# Side-chain replacements in a minibinder against a biotin carboxyl carrier protein

The target was the biotin carboxyl carrier protein of Loigolactobacillus acetyl-CoA carboxylase.

Target sequence: MDKKHIADLLAVLDKSNFDDIELRDADLYLHVRRGEVAHAPATKPAAVRPTNGKVVKSPMVGIVHLLDDAKKPFVEVGQTVKPGTTLAQIESMKLFNDITSPVAGTVAAIHVSDKQTVAYATPLFEITEAD

Starting binder sequence: SSPAEEMQLLNDAKAVILSDDFSVEEKEEVFVPAARFLSPDHFKRLIRAVEDPDIKRNFKSDHKKDAKRNLKSKDPDTRELARFFVEYFGIDLN

Here is the predicted structure of the unmutated complex.
């Protein structure tokens, strides 16, 4: 019924300027959020990770930043972390929110790219608990 | 984007957040593109148009932990919006 309003919003964004890569990213985000990312194959690398791995998920909708102000990664795969270690930041509504490790361990995977749009519960990191 | 296009974006975003046809999550998702493309003044107007108390509560809780840091951001737009969020949602800074 009113997915038309989203389409109207996207149409305004899409035609609004000459450097529209960011507008296309917003358009792609809205379409992906509605159906495609949530319907990315559930058969993606089976989360058949036995044992004590911890999946760190996004607590909010926003844009994930994997690099700090100095353009260095907050963490890399294979890096040891402690509870409270900053893994990334989520930019939501122009505000920045730290994503921290809930456990001590090793970063086993990073599931997102820098500046990727994410939603609630989007997997961001896997931490294999220490030992 | 032109002033007219930005006003149209604001009006379309408001229509979405006030519509019965979208879930709370879908309405919250509109704020990602809105934050990127609206001026701070228009973005604040969009935030003020939110009527759903669950959306307001989610916005408050999402930004409470990092409010002090955002108030001290080097980015003036981030500082301005952080002050707005603290005042409008009544975020307790301790």

All structures and effects described here came from computational prediction, and none was measured.

## Phe31 to Met

In the starting binder, Phe31 of helix 2 rested against the target's Met93. Predicted affinity increased with Met in its place, and this variant became the parent. Met31 kept the contact, although binder Gln8 and Val16 lost touch with target Val12 and His5, respectively. A flexible nonpolar chain may have fitted around Met93 more easily than a rigid ring.

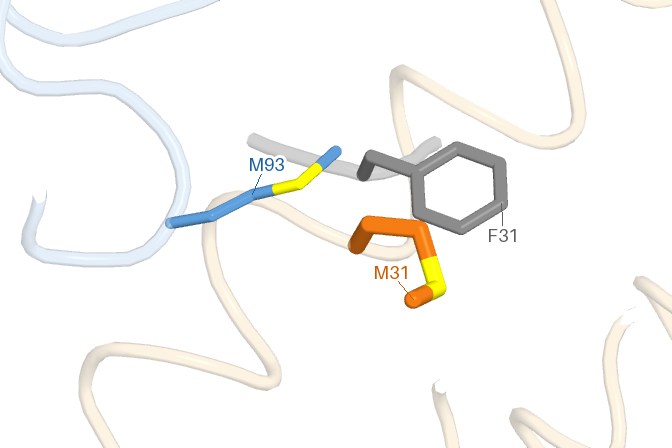
Phe31 to Met beside target Met93, with the old side chain in gray, the new one in orange and the target in blue. Dashes in these pictures mark polar contacts in a single prediction; some don't hold up in repeat predictions, and the text doesn't count them.

## Phe22 to Trp

The binder's loop residue Phe22 lay against His5 and Ile6 in a target helix. Trp left predicted affinity about the same and was not kept. The larger ring touched target Lys3 and Ile6, apparently trading one contact for another of similar worth.

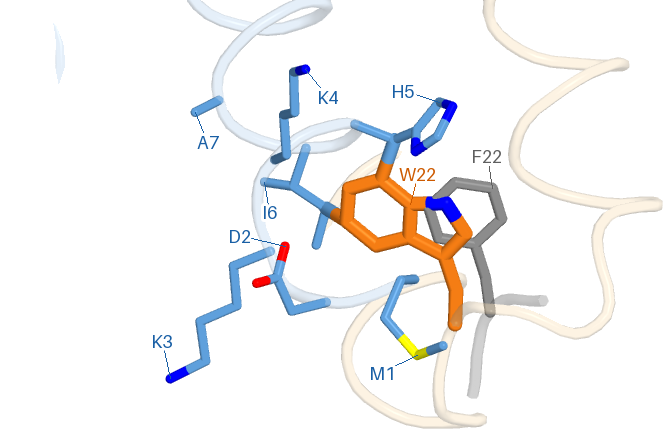
Phe22 to Trp, with target residues Met1 through Ala7.

## Lys65 to Arg

From a binder loop, Lys65 made a hydrogen bond to the backbone of target Asp98. The Arg variant came out behind the parent in the prediction. It could not be placed reliably on the target, so the cause was uncertain, but the bulkier guanidinium group may have been hard to accommodate.

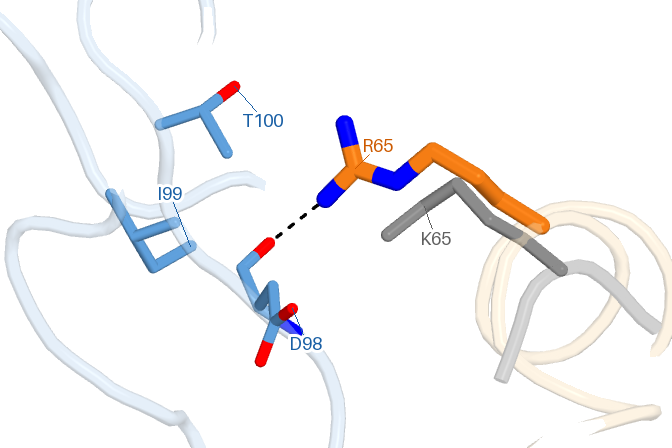
Lys65 to Arg near target Asp98, Ile99 and Thr100.

## His63 to Phe

His63, in binder helix 4, touched target Ser92 and Leu95 and formed a hydrogen bond with Asn97. Predicted affinity was far lower with Phe, and no dependable binding arrangement emerged. Phe is larger and lacks the ring nitrogens of His, so a poorer fit and the missing hydrogen bond were both plausible causes.

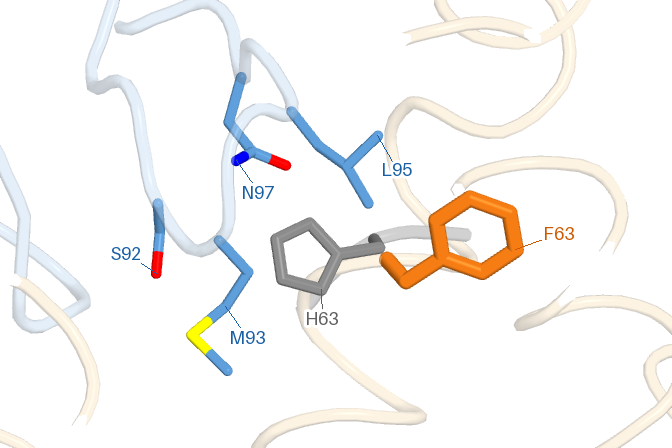
His63 to Phe among target Ser92, Met93, Leu95 and Asn97.

## Val16 to Glu

In the parent, Val16 of helix 1 sat against the target's Leu9. Replacing it with Glu was predicted to be harmful, and the binder's placement became uncertain. A carboxylate probably made a poor neighbor for leucine, which offers nothing in return for the water a charged group must shed.

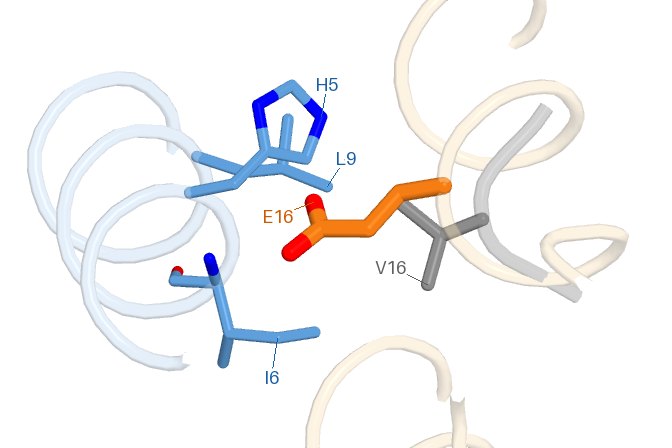
Val16 to Glu, with the variant overlaid on the parent's pose near target His5, Ile6 and Leu9.

## Asp66 to Glu

The binder's loop residue Asp66 touched target Asn97 and hydrogen-bonded to the backbone of Asp98, despite lying near that residue's negative charge. With Glu, predicted affinity decreased sharply. The modelled complex was too uncertain to give new contacts. Since the charge was unchanged, the extra methylene may have carried the carboxylate past its backbone partner.

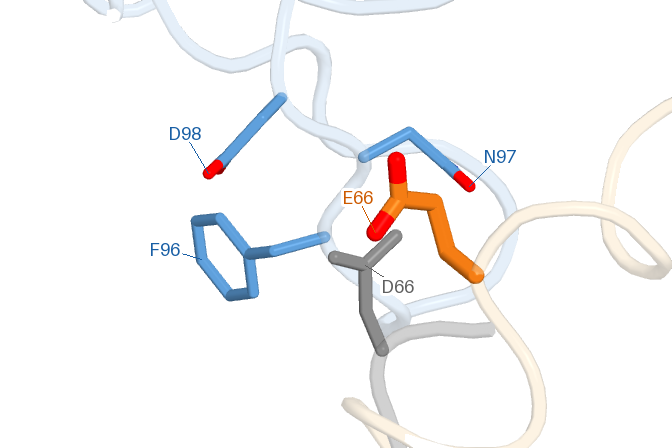
Asp66 to Glu alongside target Phe96, Asn97 and Asp98.

## Arg36 to Asp

Arg36, in binder helix 2, leaned on target Ile63. Reversing its charge with Asp was predicted to be harmless but no improvement, so the parent was retained. The binder shifted, and its Glu26 lost contact with target Ile6. Asp36 formed a salt bridge with target Lys94 but also approached target Glu91, so attraction and repulsion may have roughly cancelled.

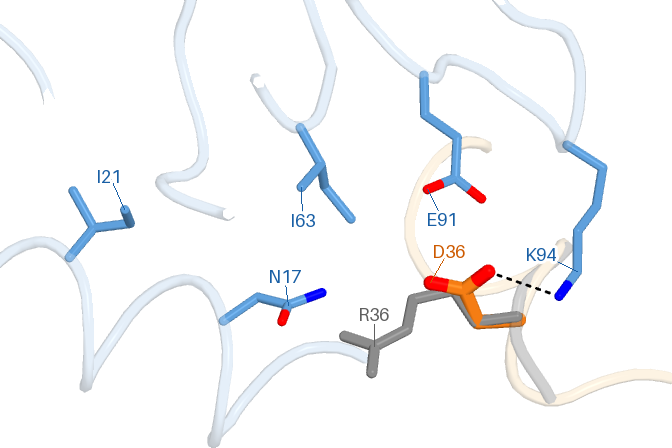
Arg36 to Asp, with target residues including Ile63, Glu91 and Lys94.

## Ala82 to Thr

Ala82 of binder helix 6 only grazed the target's Leu95. Predicted affinity was lower with Thr, and the variant had no well-defined position on the target. A larger, branched side chain with a hydroxyl might have crowded Leu95 or suited the helix less well.

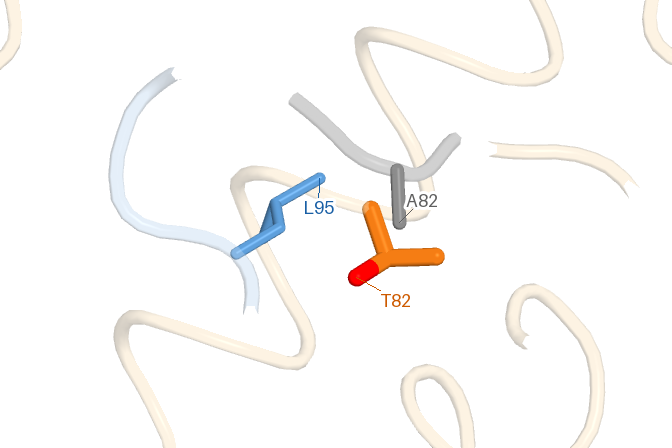
Ala82 to Thr next to target Leu95.

## Leu81 to Ile

Also in binder helix 6, Leu81 lay along target Lys94. The Ile variant came out far ahead in the prediction and became the parent. Ile81 reached both Lys94 and Leu95, while binder Glu26 parted from target Ile6. Moving the branch closer to the backbone probably gave a closer fit to this target loop without adding bulk.

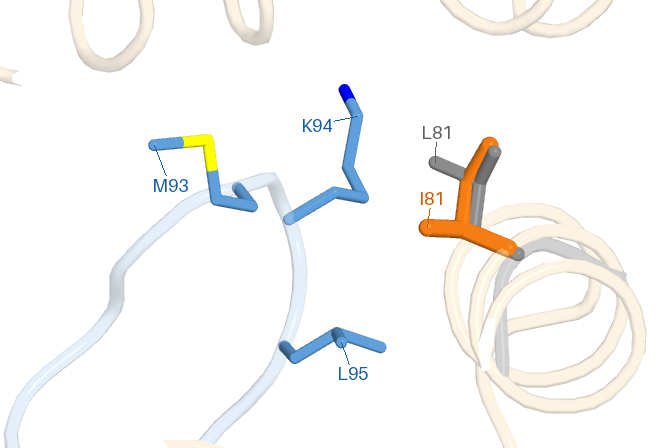
Leu81 to Ile, with the old binder overlaid on the new pose beside target Met93, Lys94 and Leu95.

## His63 to Leu

In the new parent, His63 contacted target Ser92, Met93 and Leu95 and still hydrogen-bonded to Asn97. Leu was predicted to be very harmful, and it left the binding geometry unresolved. Neither an aromatic nor an aliphatic nonpolar residue had stood in for His, which suggested that its polar ring mattered.

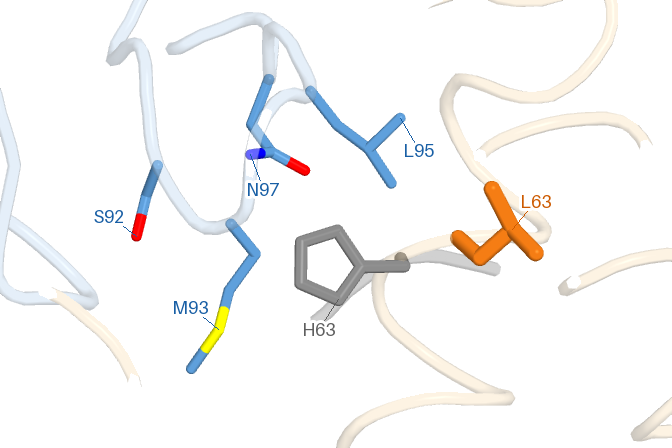
His63 to Leu among target Ser92, Met93, Leu95 and Asn97.

## Phe85 to Asp

The ring of Phe85, in binder helix 6, pressed against target Met93 and Leu95. Predicted affinity decreased greatly with Asp, and no trustworthy pose was obtained. The likely reason was that a short, charged side chain could not cover two hydrophobic partners and was costly to bury beside them.

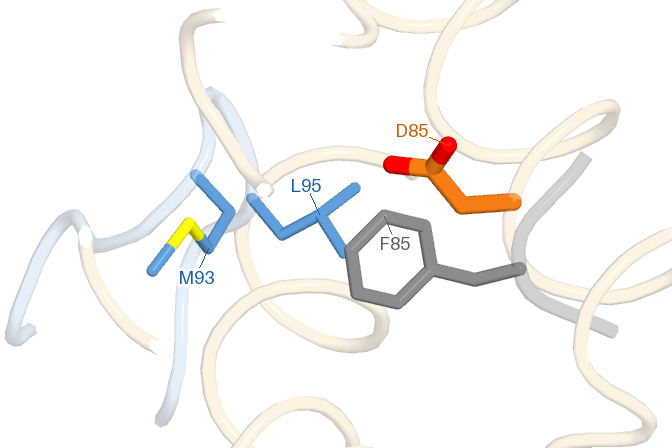
Phe85 to Asp, with the variant overlaid on the parent's pose near target Met93 and Leu95.

## Glu26 to Gln

Glu26, in helix 2, had no consistent contact with the target in this parent. Gln made little difference to predicted affinity and was not carried forward. It found no steady partner either, which may explain the indifference to charge. The binder did shift: its Phe43 gained contact with target Lys94, while its Val32 and Phe37 left target Gly62 and Leu13, respectively.

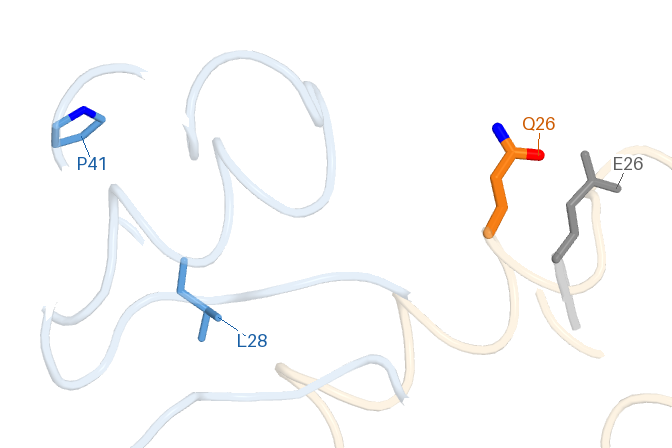
Glu26 to Gln, with target Leu28 and Pro41.

## Phe43 to Leu

Phe43, in binder helix 3, was among the residues surrounding target Met93. With Leu, predicted affinity was much higher, and this variant became the parent. Leu43 touched both Met93 and Lys94. Binder Val32 and Ile47 also reached Met93, and binder Asp77 gained a salt bridge with Lys94, although binder Asn70 no longer packed against target Phe96. The smaller side chain may have let the target loop settle deeper among the helices.

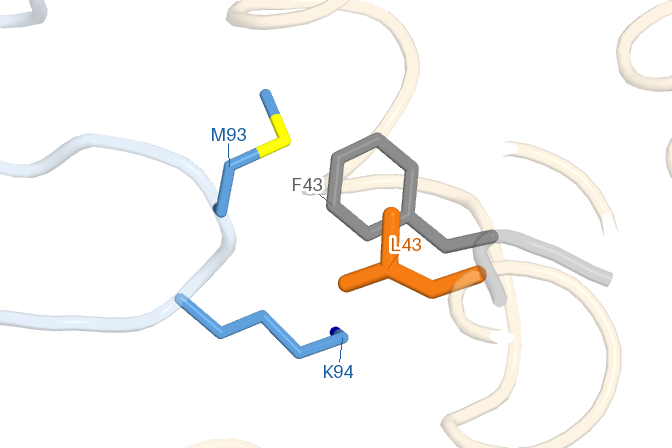
Phe43 to Leu beside target Met93 and Lys94.

## Phe85 to Lys

Binder Phe85 still contacted target Met93 and Leu95 in this parent. The Lys variant came out far behind in the prediction. Lys85 merely brushed Leu95, and binder Ile47, Asp62 and His63 lost their respective contacts with target Met93, Met60 and Ser92. Together with the Asp variant, this pointed to a hydrophobic site unsuited to charge of either sign.

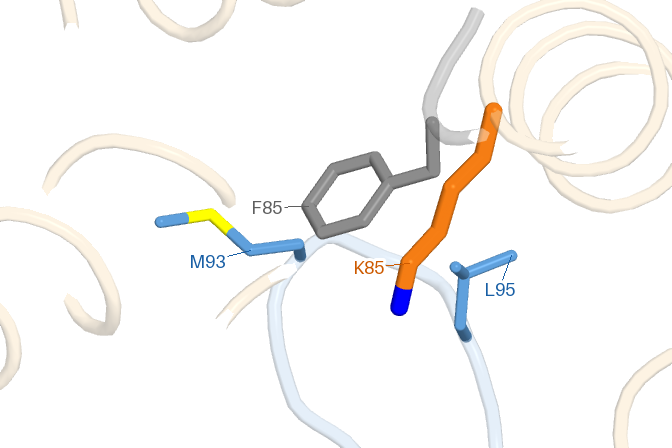
Phe85 to Lys near target Met93 and Leu95.

## Phe85 to Met

The same binder ring, lying against target Met93 and Leu95, was next replaced with Met. Predicted affinity was essentially unchanged, and Phe stayed. Met85 touched only Leu95, while binder Glu25 gained a contact with target Ala119. The position seemed to need a sizeable nonpolar side chain, though not necessarily an aromatic one.

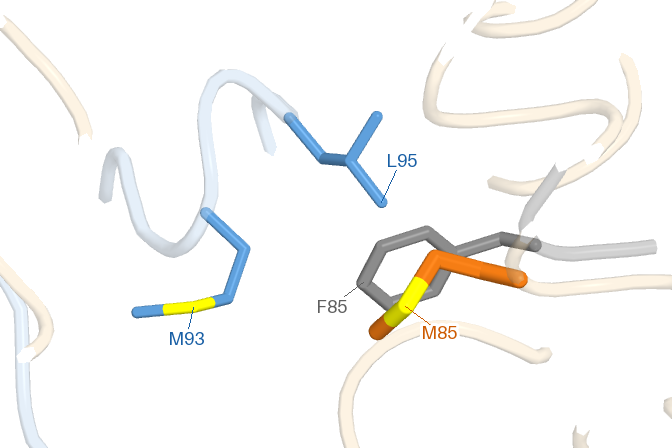
Phe85 to Met near target Met93 and Leu95.

## Asp77 to Glu

Asp77, in binder helix 6, formed a salt bridge with target Lys94. The Glu variant came out level in the prediction and was not adopted. The bridge persisted, although binder Thr78 lost contact with target Leu95. A flexible lysine could presumably adjust to either acid's length, unlike the backbone partner of binder Asp66.

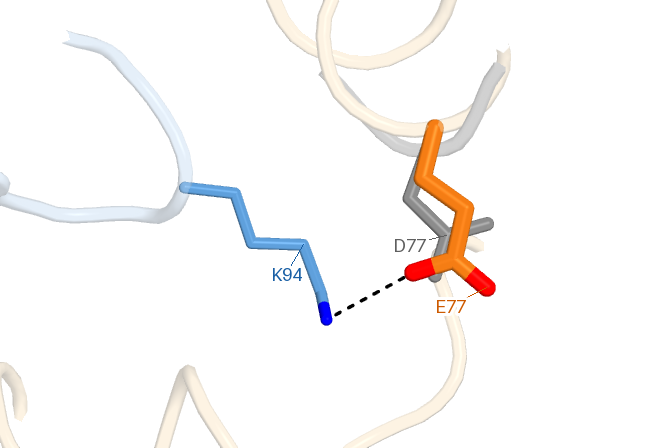
Asp77 to Glu beside target Lys94.

## Lys65 to Ala

Binder Lys65 still hydrogen-bonded to the backbone of target Asp98. Trimming it to Ala was predicted to be harmless, with no clear gain, and the parent stood. Ala65 had no stable target contact. Binder Asp62 gained a backbone hydrogen bond to target Asn97, while binder Val16 and Phe22 lost touch with target Ile6 and Lys3, respectively. The lysine's bond appeared dispensable, so the earlier penalty probably arose from Arg itself.

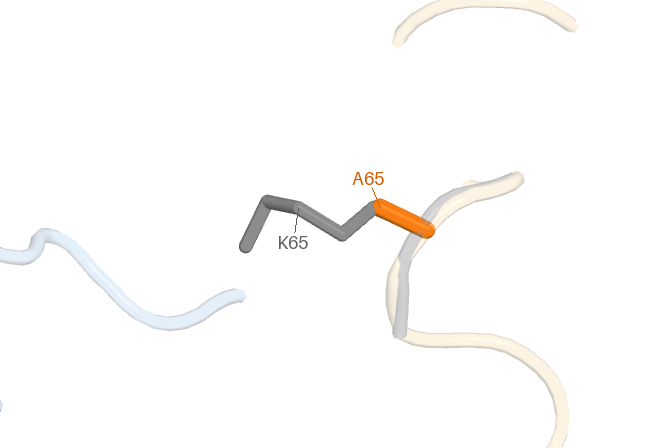
Lys65 to Ala, with the old binder overlaid on the new pose.

## The final design

The best design combined Phe31 to Met, Leu81 to Ile and Phe43 to Leu, and its predicted affinity was far higher than that of the starting binder.

Final binder sequence: SSPAEEMQLLNDAKAVILSDDFSVEEKEEVMVPAARFLSPDHLKRLIRAVEDPDIKRNFKSDHKKDAKRNLKSKDPDTREIARFFVEYFGIDLN

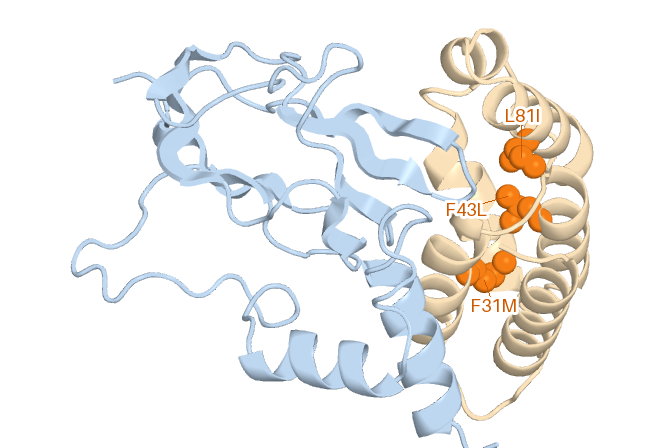
The whole final complex, with the target in pale blue, the binder in pale orange and the Met31, Leu43 and Ile81 side chains as orange spheres.

## What this target wants from a binder

The predictions favored a close-fitting nonpolar surround for the target's Met93, Lys94 and Leu95. Binder Met31, Val32, Ala35, Leu43, Ile47, Phe59 and Phe85 gathered around Met93, while Ile81 met Lys94 and Leu95. Shape mattered, with Met preferred to Phe at 31, Leu to Phe at 43, Ile to Leu at 81 and Ala to Thr at 82. Position 85 accepted either Phe or Met.

Among the polar contacts, the predictions favored binder His63 facing target Asn97 and the short Asp66 at the backbone of target Asp98. Either Asp or Glu at binder position 77 could pair with target Lys94, and binder positions 22, 26 and 36 tolerated the replacements tried.

The binder changes to avoid, according to the predictions, were a charge at 85, Glu at 16, a nonpolar substitute for His63, a longer acid at 66, and Arg at 65, where Lys and Ala served about equally well.